# Nanobody variants against holo-[acyl-carrier-protein] synthase

The target is holo-[acyl-carrier-protein] synthase from Bacillota.

Target sequence: MIIGTGVDMIEIARIAAAAQNPRFRERVYTPRELAESGAAGHRLAGFFAAKEALLKAMGTGLSSFSWREMEIGHDALGAPRFAVNGKIQDFLAAKGVARIHLSISHSREYAIAQVVLEEGG

Starting nanobody, numbered sequentially along the chain: QVQLVESGGGVVQPGRSLRLSCAASGFTDPVHSMGWYRQAPGKQRELVASIIIEGGGTNYADSVKGRFTISRDNSKNTMYLQMNSLKPEDTAVYYCATTTPGRGTFYWYWGQGTQVTVSS

Modelled complex:
Amino acid sequence: MIIGTGVDMIEIARIAAAAQNPRFRERVYTPRELAESGAAGHRLAGFFAAKEALLKAMGTGLSSFSWREMEIGHDALGAPRFAVNGKIQDFLAAKGVARIHLSISHSREYAIAQVVLEEGG
Amino acid sequence: QVQLVESGGGVVQPGRSLRLSCAASGFTDPVHSMGWYRQAPGKQRELVASIIIEGGGTNYADSVKGRFTISRDNSKNTMYLQMNSLKPEDTAVYYCATTTPGRGTFYWYWGQGTQVTVSS
Repeated sequence: MIIGTGVDMIEIARIAAAAQNPRFRERVYTPRELAESGAAGHRLAGFFAAKEALLKAMGTGLSSFSWREMEIGHDALGAPRFAVNGKIQDFLAAKGVARIHLSISHSREYAIAQVVLEEGG
Repeated sequence: QVQLVESGGGVVQPGRSLRLSCAASGFTDPVHSMGWYRQAPGKQRELVASIIIEGGGTNYADSVKGRFTISRDNSKNTMYLQMNSLKPEDTAVYYCATTTPGRGTFYWYWGQGTQVTVSS
């Protein structure tokens, strides 16, 4: 059963500009995300859109959560997926979420991410 | 077939200790984290302690900090929760859980739970 969905679309240029600020980068992205992105604006925008989409699917906004509790990585074939920690992990567990599905796409100007929250069984 | 099997629960007096074990098997993807959650009657399931496999970072609920210790035995693929200075408030079913990234996904596996009862 699907218990939440979220989508977010964001201008790559907006995130690229914001990411020039070290405080923004360190607050929003994990060290692994920054290392893997290589400062590429479209990748950082995709990660930001993914985190926003997850928050929309949860229905809470950022609340008392931290951006860095939501980490985007890639499998061996390059598909993006979340690794969640901390209070977000506990919130999703308490809501009965068994799987977080993620897809990210971009054009020249925009990044978009979609999240689906699925319960077990 | 992923399986998580908890053991070590029981009935103990306040102030005593218990050690929970979670034996994990059947994983085909790398495990991201392992942890213990508990659920008391009429309450929501809550985090007790967790450990991130890469780097070994740990996280504890405030209510158990300083009393409980999570640890892992890589050679036996087993996770432990050492519970010291037990209180009646610790009475709950304790669940072992793992998180695992997959193809475009991130998912949880849960054990069946083991009962811990702290009473005089």

All structures and outcomes here are computed predictions, unverified by measurement.

## 1. H32Y and Y107T

With H32Y and Y107T on the binder, predicted affinity increases relative to the start. In CDR1, tyrosine keeps histidine's hydrogen bond to target N85 and also reaches target A83. In CDR3, Y107 only rests against target R99, whereas threonine hydrogen-bonds to it. Binder I52 and T105 gain contact with target N85 and R99, respectively. This comparison cannot divide the credit, and both substitutions carry forward into the current lead.

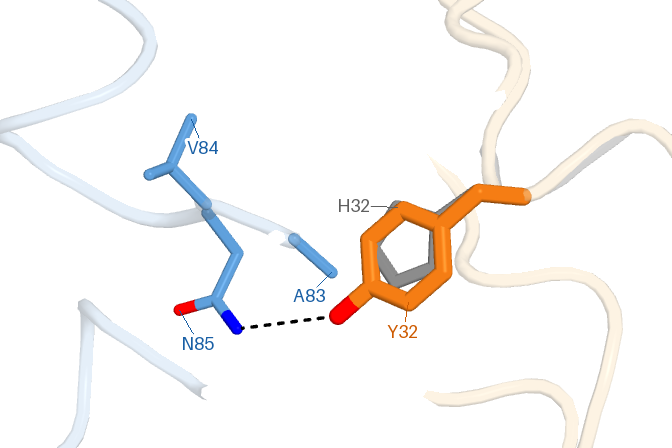
H32Y beside target A83, V84 and N85, with the old side chain gray, the new one orange and target residues blue. Each close-up shows one of several predicted models, with close polar atoms joined by dashes; the discussion ignores those that don't recur across predictions.

## 2. G104L and F106W

The predicted effect of G104L with F106W is much weaker binding. In the current lead, these CDR3 residues form backbone hydrogen bonds with target L102 and I100, respectively, and F106 lies against target F82, A83, V84 and I100. The variant has no reliably modelled pose. Added bulk may disrupt this close backbone pairing, though either substitution could be responsible.

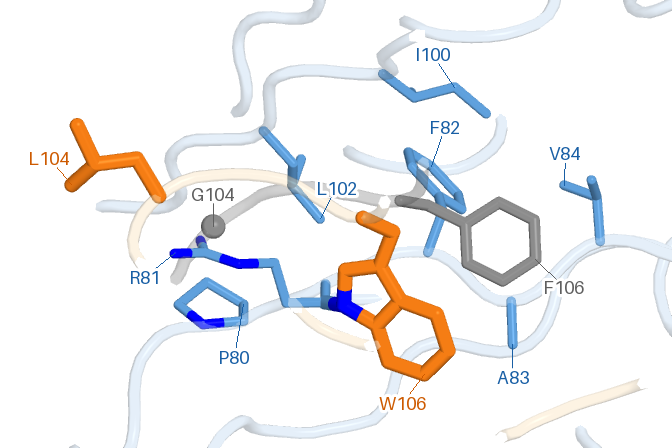
G104L and F106W with target P80 to V84, I100 and L102.

## 3. P101L

Following P101L in CDR3, the complex is predicted to be more stable. Proline contacts target R81, while leucine settles against target A83. Binder R103 also reaches target A79, and binder G104 gains a backbone hydrogen bond to target P80. Leucine plausibly suits the nonpolar alanine, and removing proline's constraint may let the loop adjust. P101L joins the current lead.

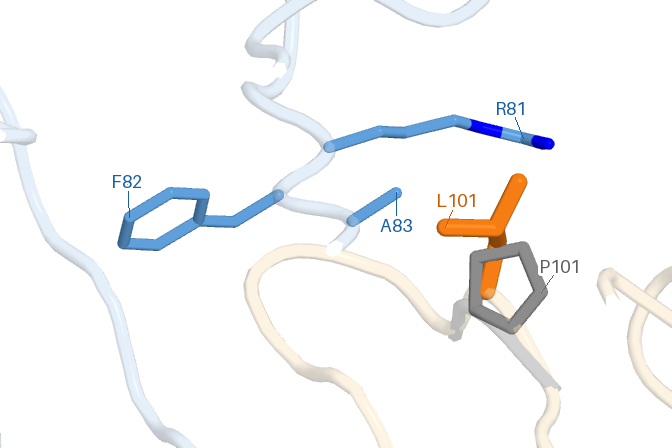
P101L beside target R81, F82 and A83.

## 4. W108L

The computed outcome of W108L is no real change in binding. This CDR3 tryptophan covers a largely hydrophobic patch between helix and strands, comprising target V84, Q89, L92, A93, V97, A98 and I100. Leucine retains only the A93 contact and the backbone hydrogen bond to A98, and binder G104 loses its bond to target P80. A smaller hydrophobic group apparently suffices, but the current lead keeps W108.

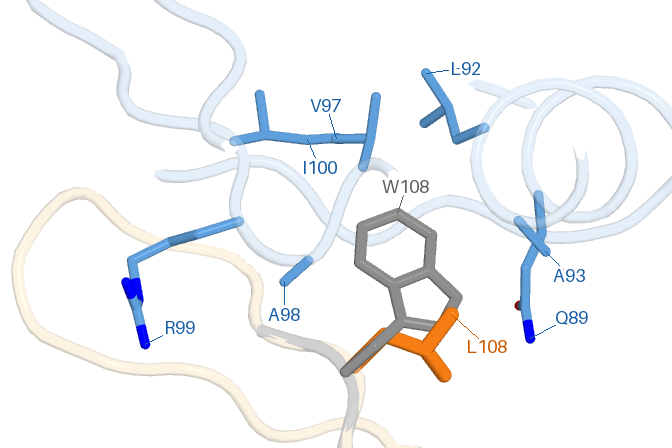
W108L among target Q89, L92, A93 and V97 to I100.

## 5. T107Y

The T107Y variant is expected to bind less tightly than the current lead. The restored tyrosine touches target R99 without threonine's hydrogen bond. Binder T105 also loses contact with R99, and binder G104 its bond to target P80. This reversal isolates part of the first variant and supports keeping T107, whose short side chain seems to place a hydroxyl where the arginine can use it.

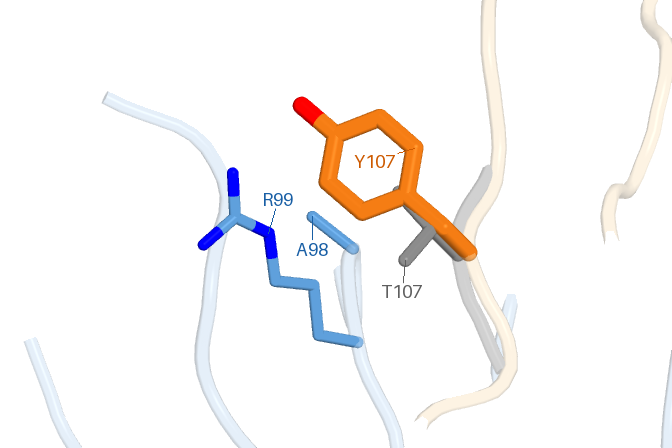
T107Y beside target A98 and R99.

## 6. Y32M

The Y32M variant is predicted to bind far less strongly. Binder Y32 sits against target A83 and N85 and hydrogen-bonds to the latter; with methionine, no dependable complex emerges. A flexible thioether offers neither a flat ring nor a good hydrogen-bonding group, and either lack could matter. Y32 stays.

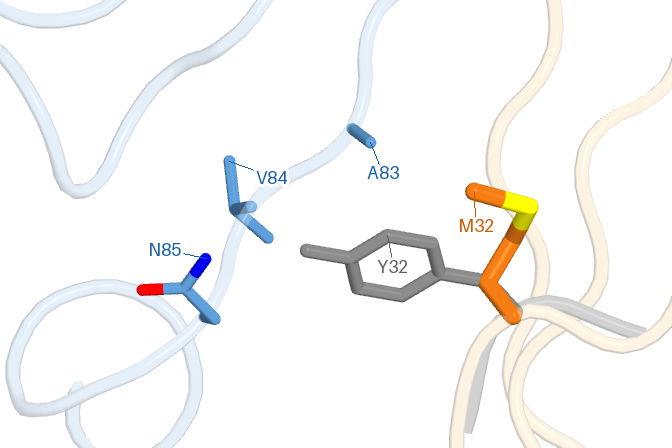
Y32M beside target A83, V84 and N85.

## 7. T105D

With T105D on the binder, modelled affinity falls far below that of the current lead. This CDR3 threonine lies against target R99 and H101, while the variant's placement is uncertain. Aspartate might look attractive near an arginine, but it is costly to desolvate and favors extended strands less than threonine does. That may matter between binder G104 and F106, which both pair with the target backbone.

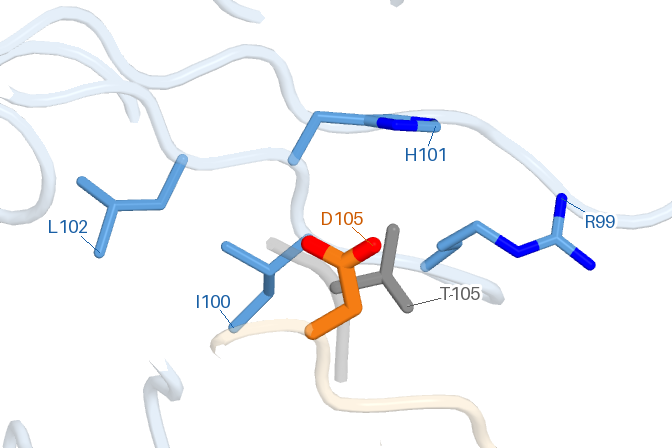
T105D laid onto the earlier design's pose, beside target R99 to L102.

## 8. Y32L

The expected effect of Y32L is that binding gets much weaker. Tyrosine's contacts with target A83 and N85 give way to an unresolved arrangement. Leucine is hydrophobic, but its side chain cannot hydrogen-bond to an asparagine. Together with methionine, it suggests that nonpolar bulk alone is insufficient here.

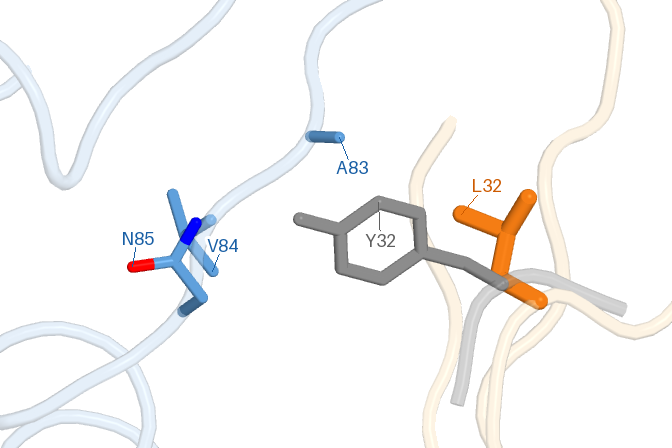
Y32L beside target A83, V84 and N85.

## 9. Y32P

Following Y32P, the complex is predicted to be far less stable. Proline removes the side chain that reaches target A83 and N85, and it also restricts the CDR1 backbone. Without a trustworthy pose, lost contacts cannot be distinguished from a distorted loop.

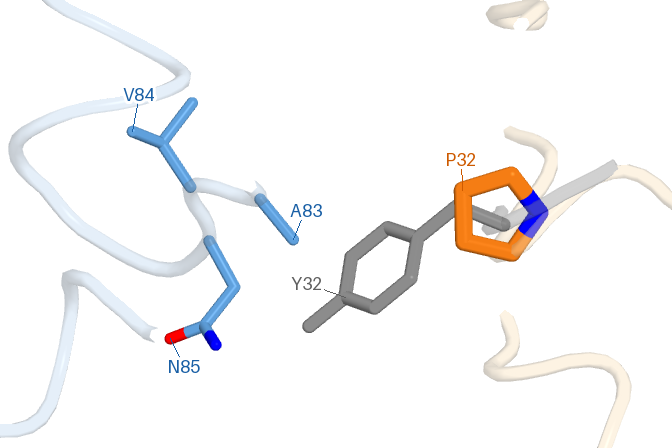
Y32P laid onto the earlier design's pose, beside target A83, V84 and N85.

## 10. W108S

The predicted outcome of W108S is a large loss of binding. Tryptophan spans the patch around target V84, L92, V97 and I100, whereas the serine variant finds no convincing fit. Since leucine is tolerated, losing the ring is an unlikely explanation. Serine is probably too small and polar to cover this surface.

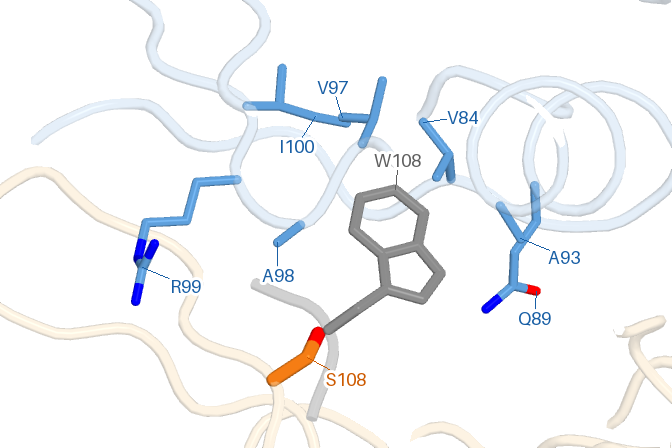
W108S among target V84, Q89, A93 and V97 to I100.

## 11. W108F

The W108F variant is expected to bind about as tightly as the current lead. Phenylalanine keeps contact with target Q89, L92, A93 and A98, including the A98 backbone bond, but gives up V84, V97 and I100. Binder framework residue Y37 gains a hydrogen bond to target Q89. Again, a sizeable hydrophobic side chain seems adequate. The current lead is unchanged.

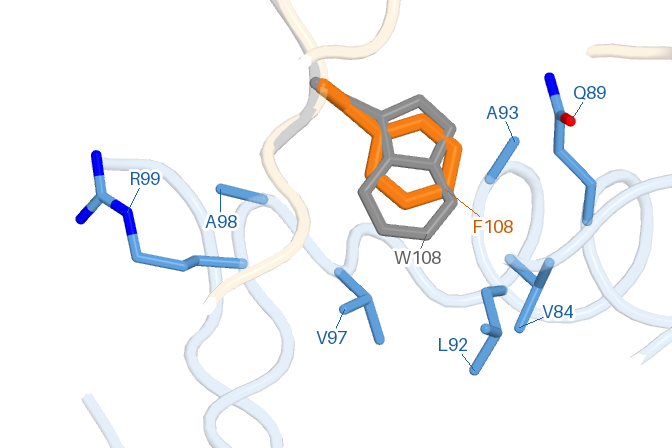
W108F among target V84, Q89, L92, A93 and V97 to R99.

## 12. G55N

The G55N variant is predicted to bind more strongly. Neither glycine nor asparagine at this CDR2 position makes a persistent target contact, and binder G104 loses its backbone bond to target P80. The contacts therefore do not explain the gain, although they suggest that the P80 bond is dispensable. G55N joins the current lead.

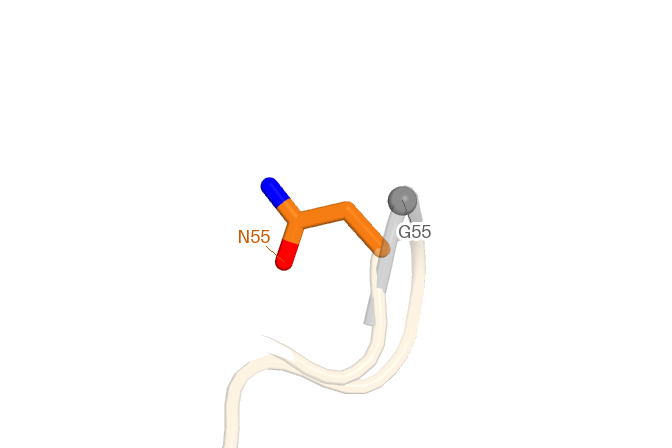
G55N, with no target residue close enough to be drawn.

## 13. Y32P and E54Y

With Y32P and E54Y on the binder, predicted affinity drops sharply. In the current lead, Y32 engages target A83 and N85, while E54 in CDR2 forms a salt bridge with target R32. Neutral tyrosine cannot reproduce that charge pairing, and the variant cannot be placed reliably. Because Y32P is already damaging alone, the cost of E54Y remains unknown.

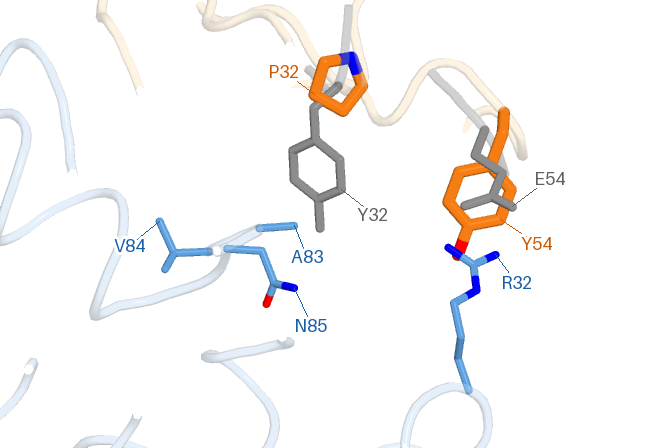
Y32P and E54Y laid onto the earlier design's pose, with target R32 and A83 to N85.

## 14. W108F

The modelled effect of W108F, now alongside N55, is that binding gets neither stronger nor weaker. Phenylalanine retains target Q89, L92 and A98 and the backbone bond, again giving up V84, V97 and I100. This time binder Y37 gains a hydrogen bond to target D90. The smaller ring seems sufficient in both backgrounds but offers no advantage, so W108 stays.

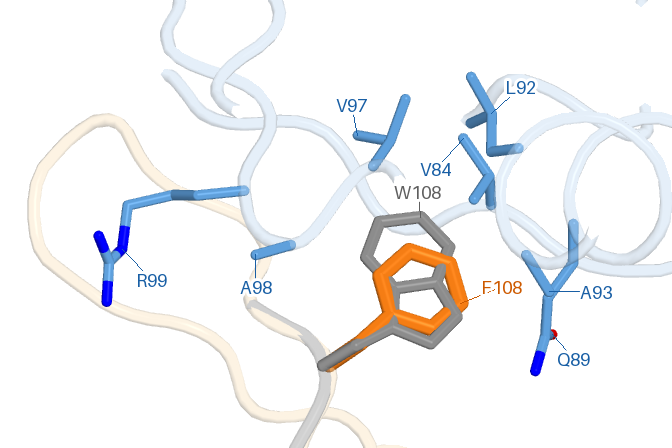
W108F beside target V84, Q89, L92, A93 and V97 to R99.

## 15. F106E and W108L

Following F106E and W108L, the modelled complex is much less stable. Both original rings cover nonpolar surface around target V84 and I100, and the variant has no well-defined pose. W108L alone is tolerated in an earlier lead, so suspicion falls on glutamate, which would bring a charge against target F82, V84 and I100. A joint effect remains possible.

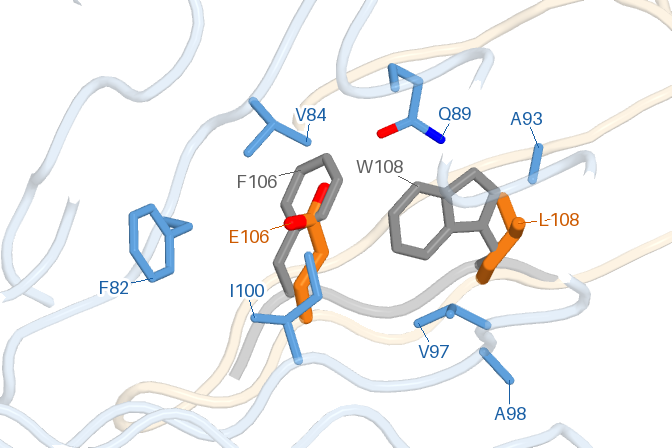
F106E and W108L with target F82, V84, Q89, A93, V97, A98 and I100.

## 16. Y32Q and W108V

The computed outcome of Y32Q with W108V is a large loss of binding. The current lead uses Y32 at target A83 and N85 and W108 at the hydrophobic patch, while the variant's contacts cannot be assigned. Glutamine can hydrogen-bond but lacks a ring, and valine is hydrophobic but shorter than leucine. Either could account for the loss, and neither is kept.

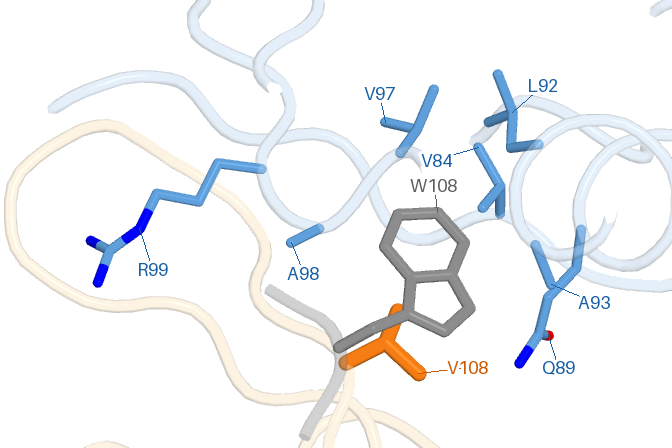
W108V among target V84, Q89, L92, A93 and V97 to R99.

## The final design and what the target wants

The best design carries H32Y, G55N, P101L and Y107T, and is predicted to bind far better than the start, with a confidently modelled interface.

Final sequence: QVQLVESGGGVVQPGRSLRLSCAASGFTDPVYSMGWYRQAPGKQRELVASIIIENGGTNYADSVKGRFTISRDNSKNTMYLQMNSLKPEDTAVYYCATTTLGRGTFTWYWGQGTQVTVSS

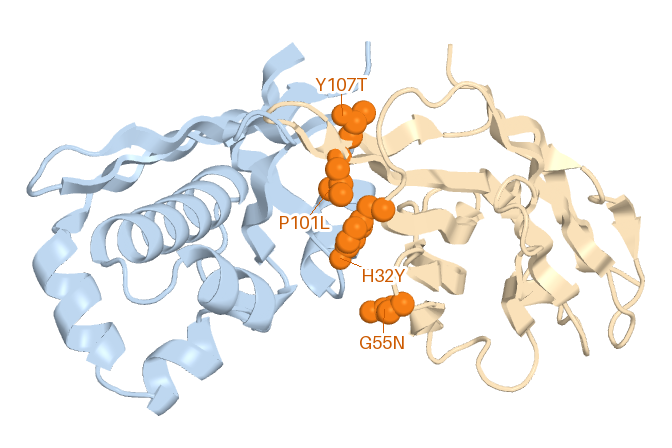
The whole final complex, with the target pale blue, the binder pale orange and side chains that differ from the start as orange spheres.

The predictions favor a CDR3 that pairs with the target's strand, with binder G104, F106 and W108 making backbone hydrogen bonds to target L102, I100 and A98. Along this stretch they favor phenylalanine at 106 against nonpolar surface, and threonines at 105 and 107 beside target R99. Binder position 108 calls for a substantial hydrophobic group, with tryptophan, phenylalanine and leucine faring alike.

Elsewhere on the binder, they favor leucine at 101 against target R81 and A83, and a ring capable of hydrogen bonding, such as tyrosine, at 32 beside target N85. Asparagine at 55 helps for reasons the contacts leave open. In the final model, binder E54 and R103 form salt bridges with target R32 and D75, and framework residues Y37, L47 and W110 meet the target helix at D90 and A93, though no variant isolates these contributions.

The predictions argue against methionine, leucine or proline at binder position 32, aspartate at 105, tyrosine at 107 and serine at 108. Extra bulk at 104 and 106, or a negative charge at 106, also looks unfavorable, although that evidence comes only from paired substitutions.